Side-chain swaps in a minibinder against a DUF3168 protein

The binder covers a stretch of β-strands and the adjoining loops on a DUF3168 domain-containing protein from Alphaproteobacteria. This surface mixes nonpolar side chains with several arginines and a loop rich in proline and aspartate. All structures here are computed, as is the direction of every change in binding, and no measurement confirms them.

Target sequence: MIEPTLALQSAIRSALTASPDVTALVPADHIRSGSTRPEKLPTIIMSNGRTMFLGNASGSQYIARVLLDLHIWALEDGADTAQAIGFAVCTTLKTAPDAADFSFDEFSLPAVRWMRDPDPDLSYTHGVVAIEAVIRWTV

Starting binder, 76 residues: QEYDEEEEGYFEYLRQMFRWLRNGGYSDRRNPYRMSERELDEQYDIFEELLEDFLENGRLSPRQRRELRRILRELR

In silico complex, binder last:
């Protein structure tokens, strides 16, 4: 059994890399963990996340809330590449991904919020997709 | 060593973002007009979330952590 935050991260990465709509826009080896500013674009970076244990239930069940951000980095190129990536990511994650040994009590409907890049010499855009899930497992 | 360089890059990005947002998101080269008040508020909200996430989960030197905490205090 994997730690529940790691299990969610793995499930999300698998769903994104298995999605033809996503991988047509973002190479699979550009879908990674970390919080660093990428040098290669486009890129999807998954944050480390945060886990809040909500308690125990009968039958040796455990419940936790997991918060995780996805970061989309793409060129602002007039072809709406960043928006297309955001749509593909949100479409892929509109339902909870498969995670072995866990069930989802809640899985947020994803949406992208966009930031402009402060560097005037770069045409980057930065999208943030907040993921929130309530997961349940037994020991 | 490579990890330090990557973390330094994101640290500098956040510092640049803060300076840029304080200037209303204005840039003579790319965007000669200031963001609307609503748009700027939305950018600040996202920035604060990124800053808090990096402070909690990032691999920061004591100097970097102090600087980001100072920026966070200025936002509040």
């Amino acid at each position: 059994m994997i730690e529940p935050t790691l299990a969610l991260q793995s499930a999300i990465r698998s769903a994104l890399t298995a999605s033809p709509d996503v991988t047509a826009l973002v190479p699979a080896d550009h879908i990674r963990s970390g919080s660093t500013r990428p040098e290669k674009l486009p890129t999807i970076i998954m944050s480390n996340g945060r886990t809040m244990f909500l308690g125990n239930a009968s039958g040796s069940q455990y419940i936790a809330r997991v918060l995780l951000d996805l970061h989309i980095w793409a060129l602002e190129d007039g072809a709406d590449t960043a928006q297309a990536i955001g749509f593909a990511v949100c479409t892929t994650l509109k339902t909870a991904p498969d995670a072995a040994d866990f069930s989802f009590d809640e899985f947020s409907l994803p949406a992208v919020r966009w930031m402009r890049d402060p560097d005037p010499d770069l045409s980057y855009t930065h999208g943030v997709v907040a993921i929130e899930a309530v997961i349940r497992w037994t020991v | 060593q490579e990890y330090d360089e990557e973390e330094e890059g994101y640290f500098e990005y956040l510092r640049q973002m803060f300076r840029w947002l304080r200037n209303g998101g204005y840039s003579d080269r790319r965007n000669p007009y200031r963001m609307s008040e609503r748009e700027l508020d939305e950018q600040y909200d996202i920035f604060e979330e990124l800053l808090e996430d990096f402070l909690e989960n990032g691999r920061l030197s004591p100097r970097q952590r102090r600087e980001l905490r100072r920026i966070l205090r200025e936002l509040r």

At the start, binder helix 1 runs from target S35 and T36, past W73, to M115 and P118. The binder loop that follows meets the target around P120, and helix 2 returns across target R113, M115 and H126 toward R50. Each mutant is made from the baseline, meaning the best design so far, and compared with it. Swaps are always in the binder.

1. S27→T, R30→M and E49→W together rank far worse than the start. In the baseline, loop residue R30 hydrogen-bonds to the backbone of target D117 and L122, E49 on helix 2 pairs with target R113, and S27 only grazes target P120. The mutant cannot be placed reliably on the target. Loss of the polar links is a plausible cause, though the swaps cannot be judged separately.

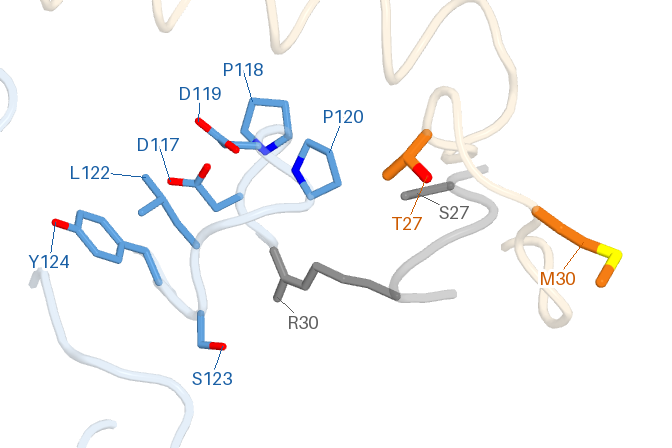
R30→M and S27→T, overlaid on the baseline pose near target D117, P120 and L122, with old side chains gray, new ones orange and target residues blue. Dashes in these pictures mark polar contacts in a single prediction; the text goes by what most predictions agree on, which may be fewer bonds.

2. With Y10→E, R30→L and F47→V, predicted affinity falls steeply, and no dependable pose emerges. Helix 1 gives up a ring that rests on target S35 and T36, and leucine cannot supply the side-chain hydrogen bonds of binder R30. F47 on helix 2 hardly reaches target M115, so any effect there may come through the binder's own packing.

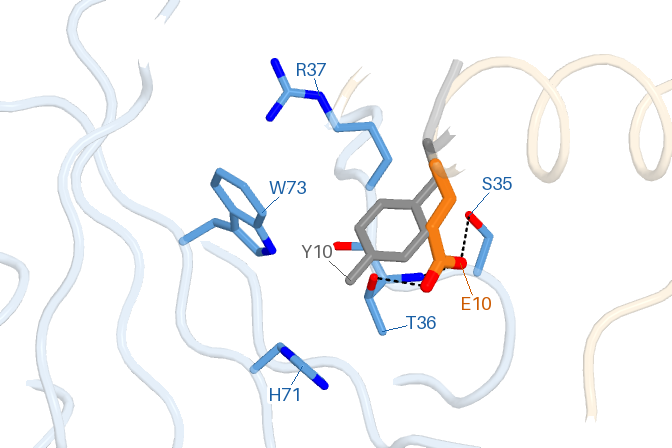
Y10→E beside target S35, T36, R37 and W73.

3. The predicted effect of W20→Y and P32→W is positive, and this mutant becomes the baseline. Y20 on helix 1 keeps the packing against target R116 and P118 and adds a hydrogen bond to R116. In the binder loop, where proline has no stable partner, W32 lies against target R116 and D117. The pose also shifts: binder E7 gains a salt bridge to target R37, while binder Y13 loses its hydrogen bond to target H126. Extra aromatic cover of the target loop may explain the gain, but neither swap is tested alone.

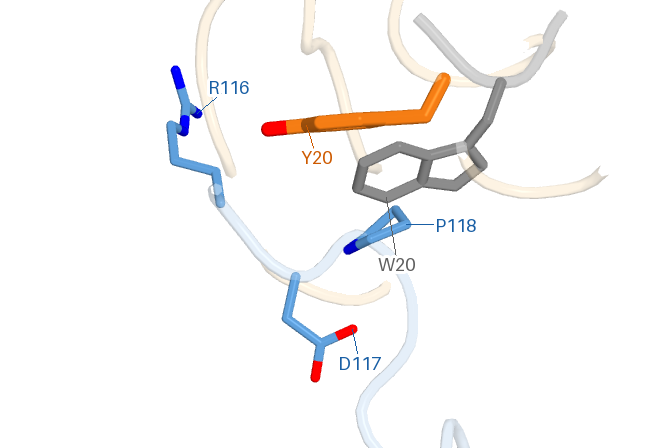
W20→Y with target R116, D117 and P118.

4. The mutant carrying Y13→F and M17→L, both on helix 1, ranks lower. F13 touches target W73 and Y124 just as the tyrosine does. L17 still meets target M115 but no longer reaches P118. Elsewhere, binder Y10 leaves target W73 and binder E49 gains a hydrogen bond to target H71. Thinner packing along helix 1 is a possible reason for the drop.

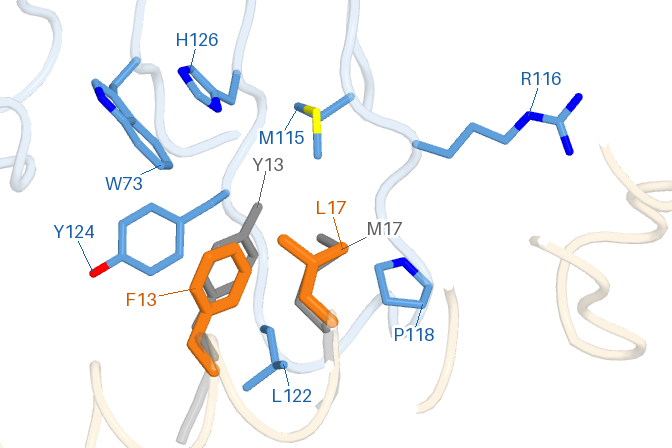
Y13→F and M17→L among target W73, M115, P118 and Y124.

5. Predicted affinity is much lower after I46→W and L50→R. These helix 2 positions face the target strands, with I46 on target M115 and V128, and L50 on target W73 and H126. The mutant's placement is too uncertain to read contacts from. A bulky indole and a new charge may be a poor match for this largely nonpolar patch.

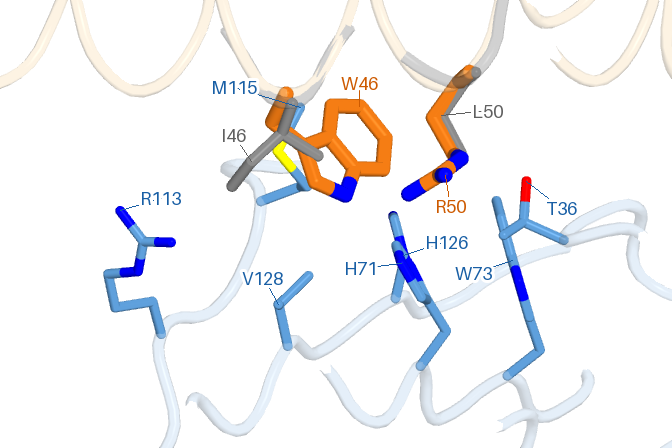
I46→W and L50→R, overlaid on the baseline pose near target W73, M115, H126 and V128.

6. Y33→R and M35→F, in the binder loop, have a negative predicted effect. Position 33 hydrogen-bonds to target R116 through its backbone, so that bond survives the new side chain. F35 leans on the same arginine as M35 does. The contacts do not explain the result.

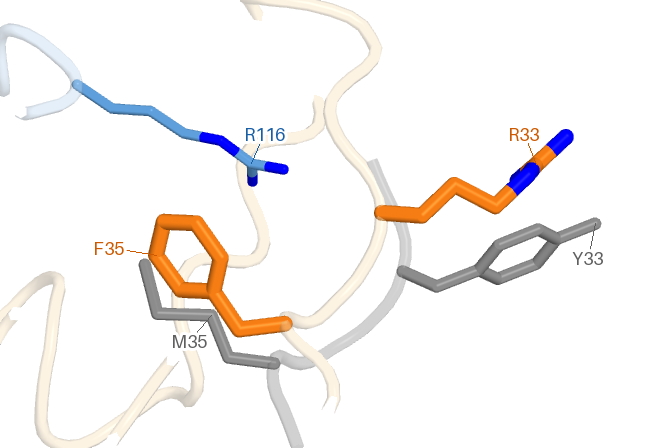
Y33→R and M35→F around target R116.

7. Combining R30→N with I46→F gives a mutant that ranks far lower and has no trustworthy pose. Baseline R30 holds target D117 by both a salt bridge and a hydrogen bond to its backbone, and asparagine is shorter and uncharged. At binder position 46, a rigid ring may crowd target M115 and V128. Either swap could account for the loss.

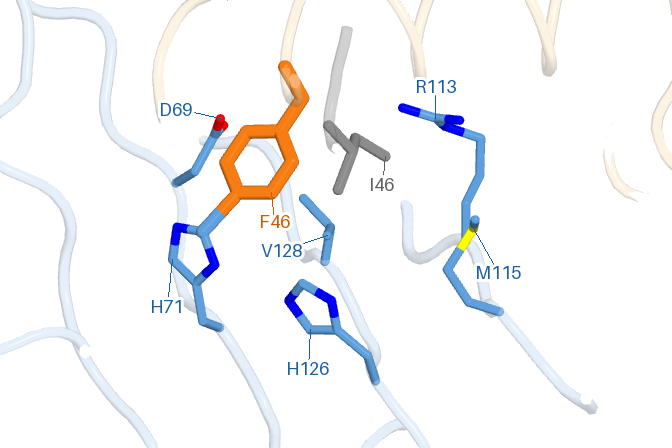
I46→F facing target R113, M115, H126 and V128.

8. With M17→V and D53→T, predicted affinity rises sharply, and both swaps enter the baseline. V17, though smaller, keeps contact with target M115 and P118. On helix 2, D53 hydrogen-bonds to the target loop from S35 to R37, whereas T53 only brushes target D69. The binder shifts, and its E7 trades the salt bridge to target R37 for packing on S35 and hydrogen bonds to the T36 side chain and backbone. The gain may come from this new seating more than from either new side chain's own contacts.

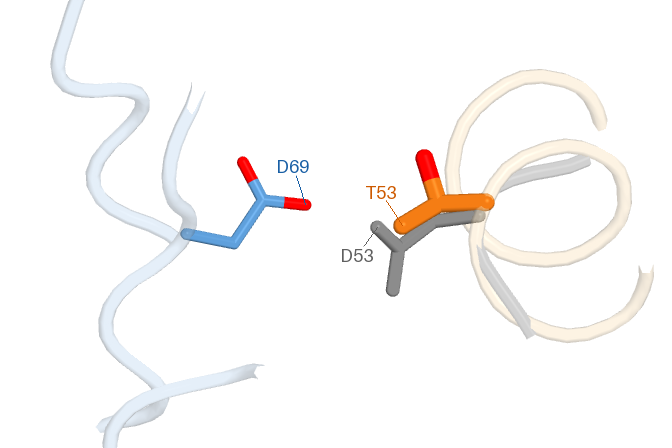
D53→T near target D69, with the earlier binder overlaid on the mutant's pose.

9. Y13→W with N57→Q ranks far worse. W13 keeps the same target neighbours, R37, W73, D117 and H126, but its hydrogen bond moves from H126 to D117. Q57 on helix 2 preserves the bonds to target N48 and G49. The clearest loss is at binder E7, which lets go of target S35 and T36, perhaps because the larger ring nudges helix 1.

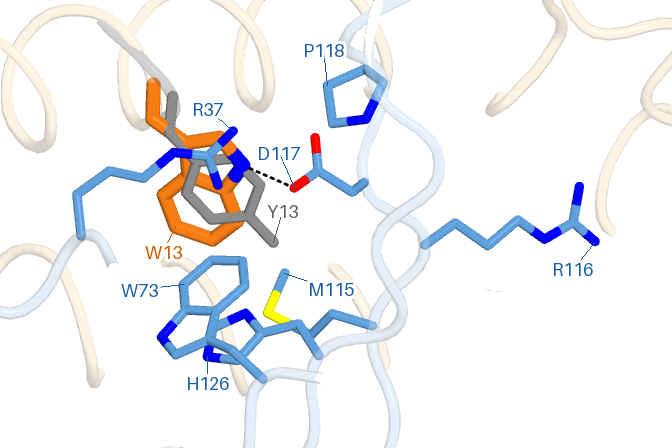
Y13→W among target R37, W73, D117 and H126.

10. The predicted effect of Y10→D, R30→L and E49→D is strongly negative, and the complex cannot be modelled with confidence. In the baseline, Y10 covers target T36 and W73, R30 now pairs with target E76, and E49 pairs with target R113. Putting a small acid in place of the ring and removing the arginine's charge both look more disruptive than shortening an acid, although the effects are not separated.

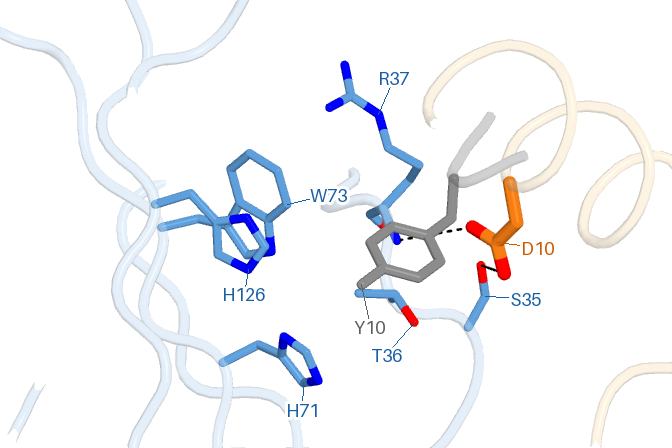
Y10→D near target T36, W73 and H126.

11. G9→R and V17→L, on helix 1, leave predicted affinity much lower. G9 scarcely meets target R37, whereas R9 forms a salt bridge with target E39. L17 contacts target M115 and P118 as valine does. Binder E7, however, loses its hold on target S35 and T36. Added bulk at either position may displace the helix at a cost the new salt bridge does not repay.

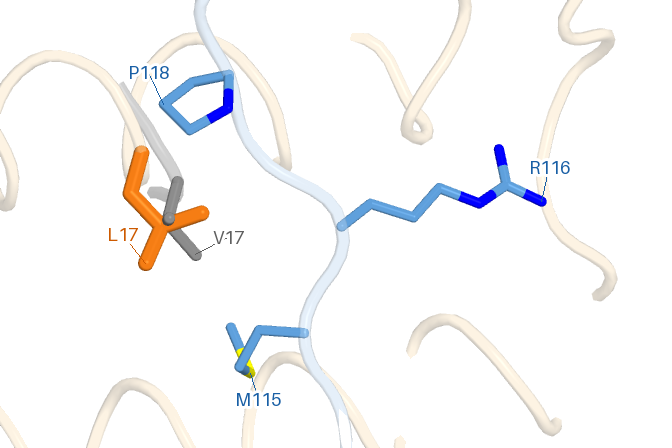
V17→L against target M115, R116 and P118.

12. A mutant with G9→R, R29→Y and I46→T ranks far lower. No reliable pose is available, so only the old contacts offer clues: loop residue R29 lies on target P120, and I46 on target R113 and M115. Threonine is smaller and more polar than isoleucine and may cover the methionine poorly. The arginine at binder position 9, shared with mutant 11, is also suspect.

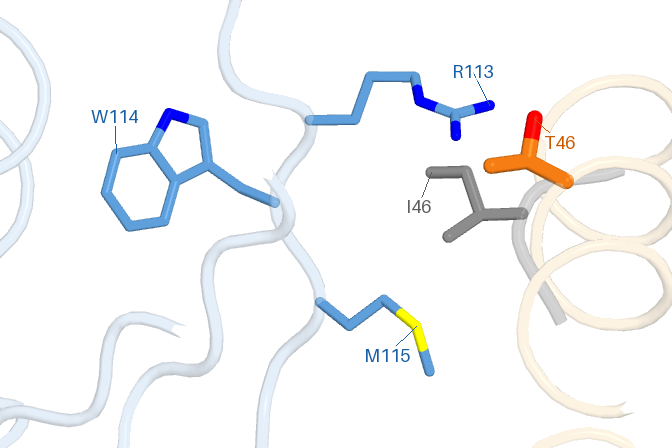
I46→T, overlaid on the baseline pose beside target R113, W114 and M115.

13. Predicted affinity falls a long way with G9→Q and R59→S. Q9 only skims target R37 and E39, and binder loop position 59 gives up a marginal contact with target N48. These local changes seem too small for the outcome, but binder E7 again separates from target S35 and T36. Glycine at position 9 may help helix 1 sit where those bonds can form.

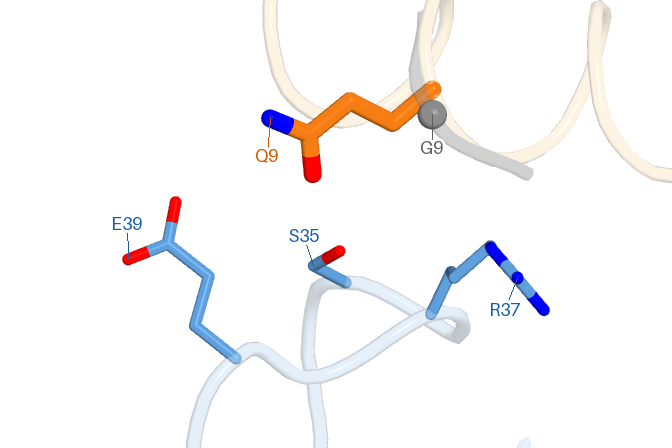
G9→Q near target S35, R37 and E39.

14. Y20→F, W32→Q and T53→D have a large negative predicted effect. F20 still rests on target P118 and also reaches R116, but Q32 loses the tryptophan's contact with both. The restored D53 does not recover its earlier hydrogen bonds and merely grazes target S47, while binder E7 detaches from target S35 and T36. Poorer contact with both target loops probably contributes.

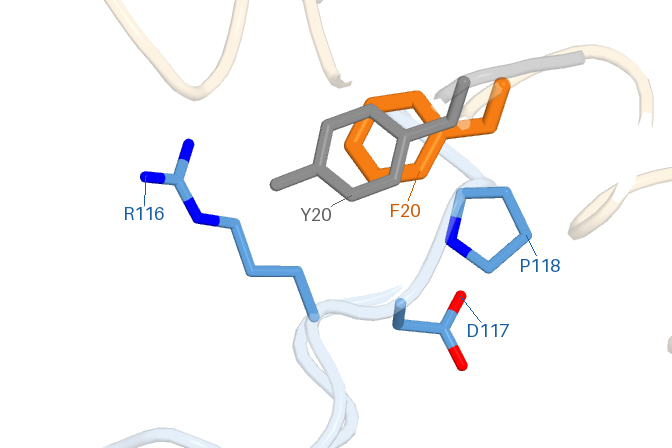
Y20→F with target R116, D117 and P118.

15. After R29→H, R30→M and E49→N, the design ranks much worse. H29 stays on target P120. M30 has no lasting contact, so the salt bridge to target E76 goes, and neutral N49 barely reaches target R113. Binder D45 pairs with R113 instead, which apparently does not make up for the lost charge pairs.

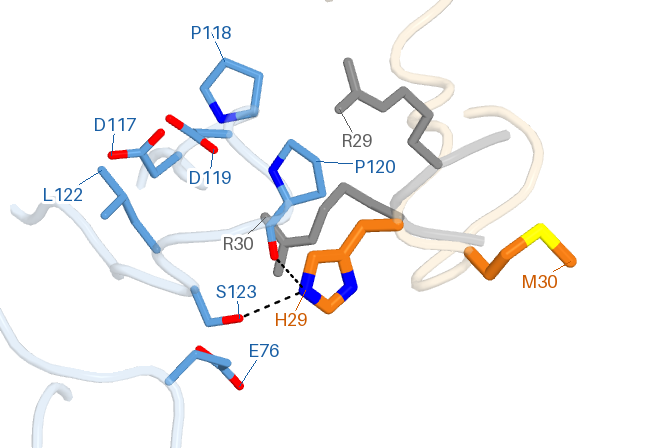
R30→M and R29→H near target E76, D117 and P120.

16. Predicted affinity is lower with R30→Q and E56→V. Glutamine keeps neither the salt bridge to target E76 nor the packing on P120. V56 on helix 2 still touches target R50 but cannot pair with its charge. A new salt bridge from binder E39 to target R116 may soften these losses.

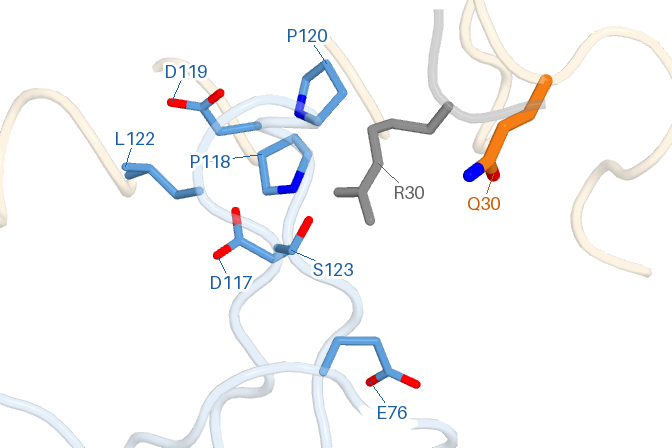
R30→Q near target E76, D117, P120 and S123.

17. Y33→R, I46→L and E49→D together rank higher and are carried forward. L46 keeps target R113 and M115 and extends to V128. D49 retains the salt bridge to target R113 without the glutamate's close approach to the like-charged target D69. Binder position 33 has no steady contact before or after. Fuller packing and less repulsion are the likely benefits, though no swap is isolated.

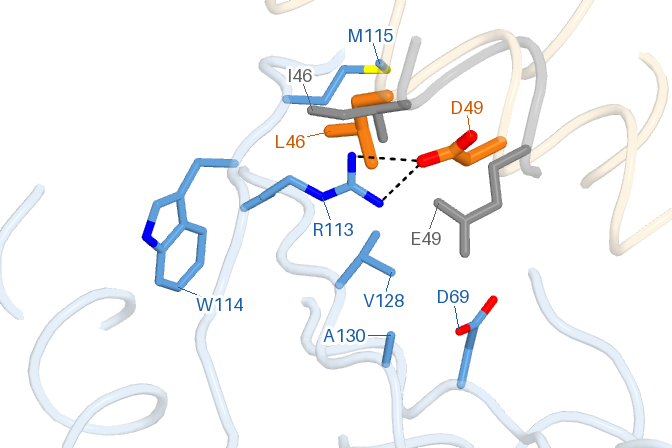
I46→L and E49→D facing target D69, R113, M115 and V128.

18. With E7→D, R29→E and D41→E, predicted affinity falls, and the baseline stands. D7, a methylene shorter than glutamate, loses the hydrogen bonds to target T36 and only just reaches S35. E29 remains on target P120, and position 41 on helix 2 has no stable partner in either form. The shorter reach at binder position 7 is the most direct explanation, although a new acid near the aspartate-rich target loop could also count.

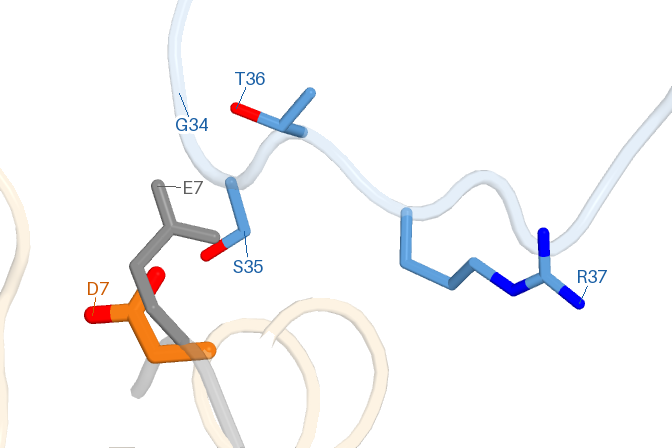
E7→D beside target G34, S35, T36 and R37.

The best design overall is mutant 17, which carries M17→V, W20→Y, P32→W, Y33→R, I46→L, E49→D and D53→T. It ranks far better than the start, and its interface is predicted with confidence.

Final binder: QEYDEEEEGYFEYLRQVFRYLRNGGYSDRRNWRRMSERELDEQYDLFEDLLETFLENGRLSPRQRRELRRILRELR

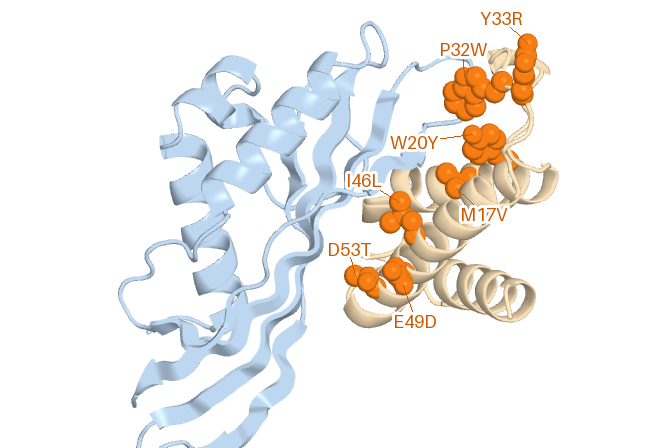
The whole final complex, with the target pale blue, the binder pale orange and side chains that differ from the start as orange spheres.

On helix 1, the predictions favor a glutamate at position 7, long enough to hydrogen-bond to target T36, and tyrosines at 10 and 13 against target W73 and H126. A compact V17 suits target M115 and P118, in a pose that arrives together with T53 on helix 2. The target stretch from R116 to P120 is best covered by the binder aromatics Y20 and W32, along with R30, which reaches target E76 and the D117 backbone.

On helix 2, they favor leucines at 46 and 50 over target M115 and V128, flanked by acids: a short D49 for target R113 and E56 for target R50. The binder amides Q43 and N57 add hydrogen bonds to the target backbone at W114 and G49.

Because the swaps come in groups, the cautions are inferences too. Every mutant that replaces binder R30, Y10 or G9 ranks lower, as does every one with leucine at 17 or with an aromatic or threonine at 46. The predictions also argue against a charge at binder position 50, and against changes that pull E7 away from target S35 and T36, even when they add contacts elsewhere.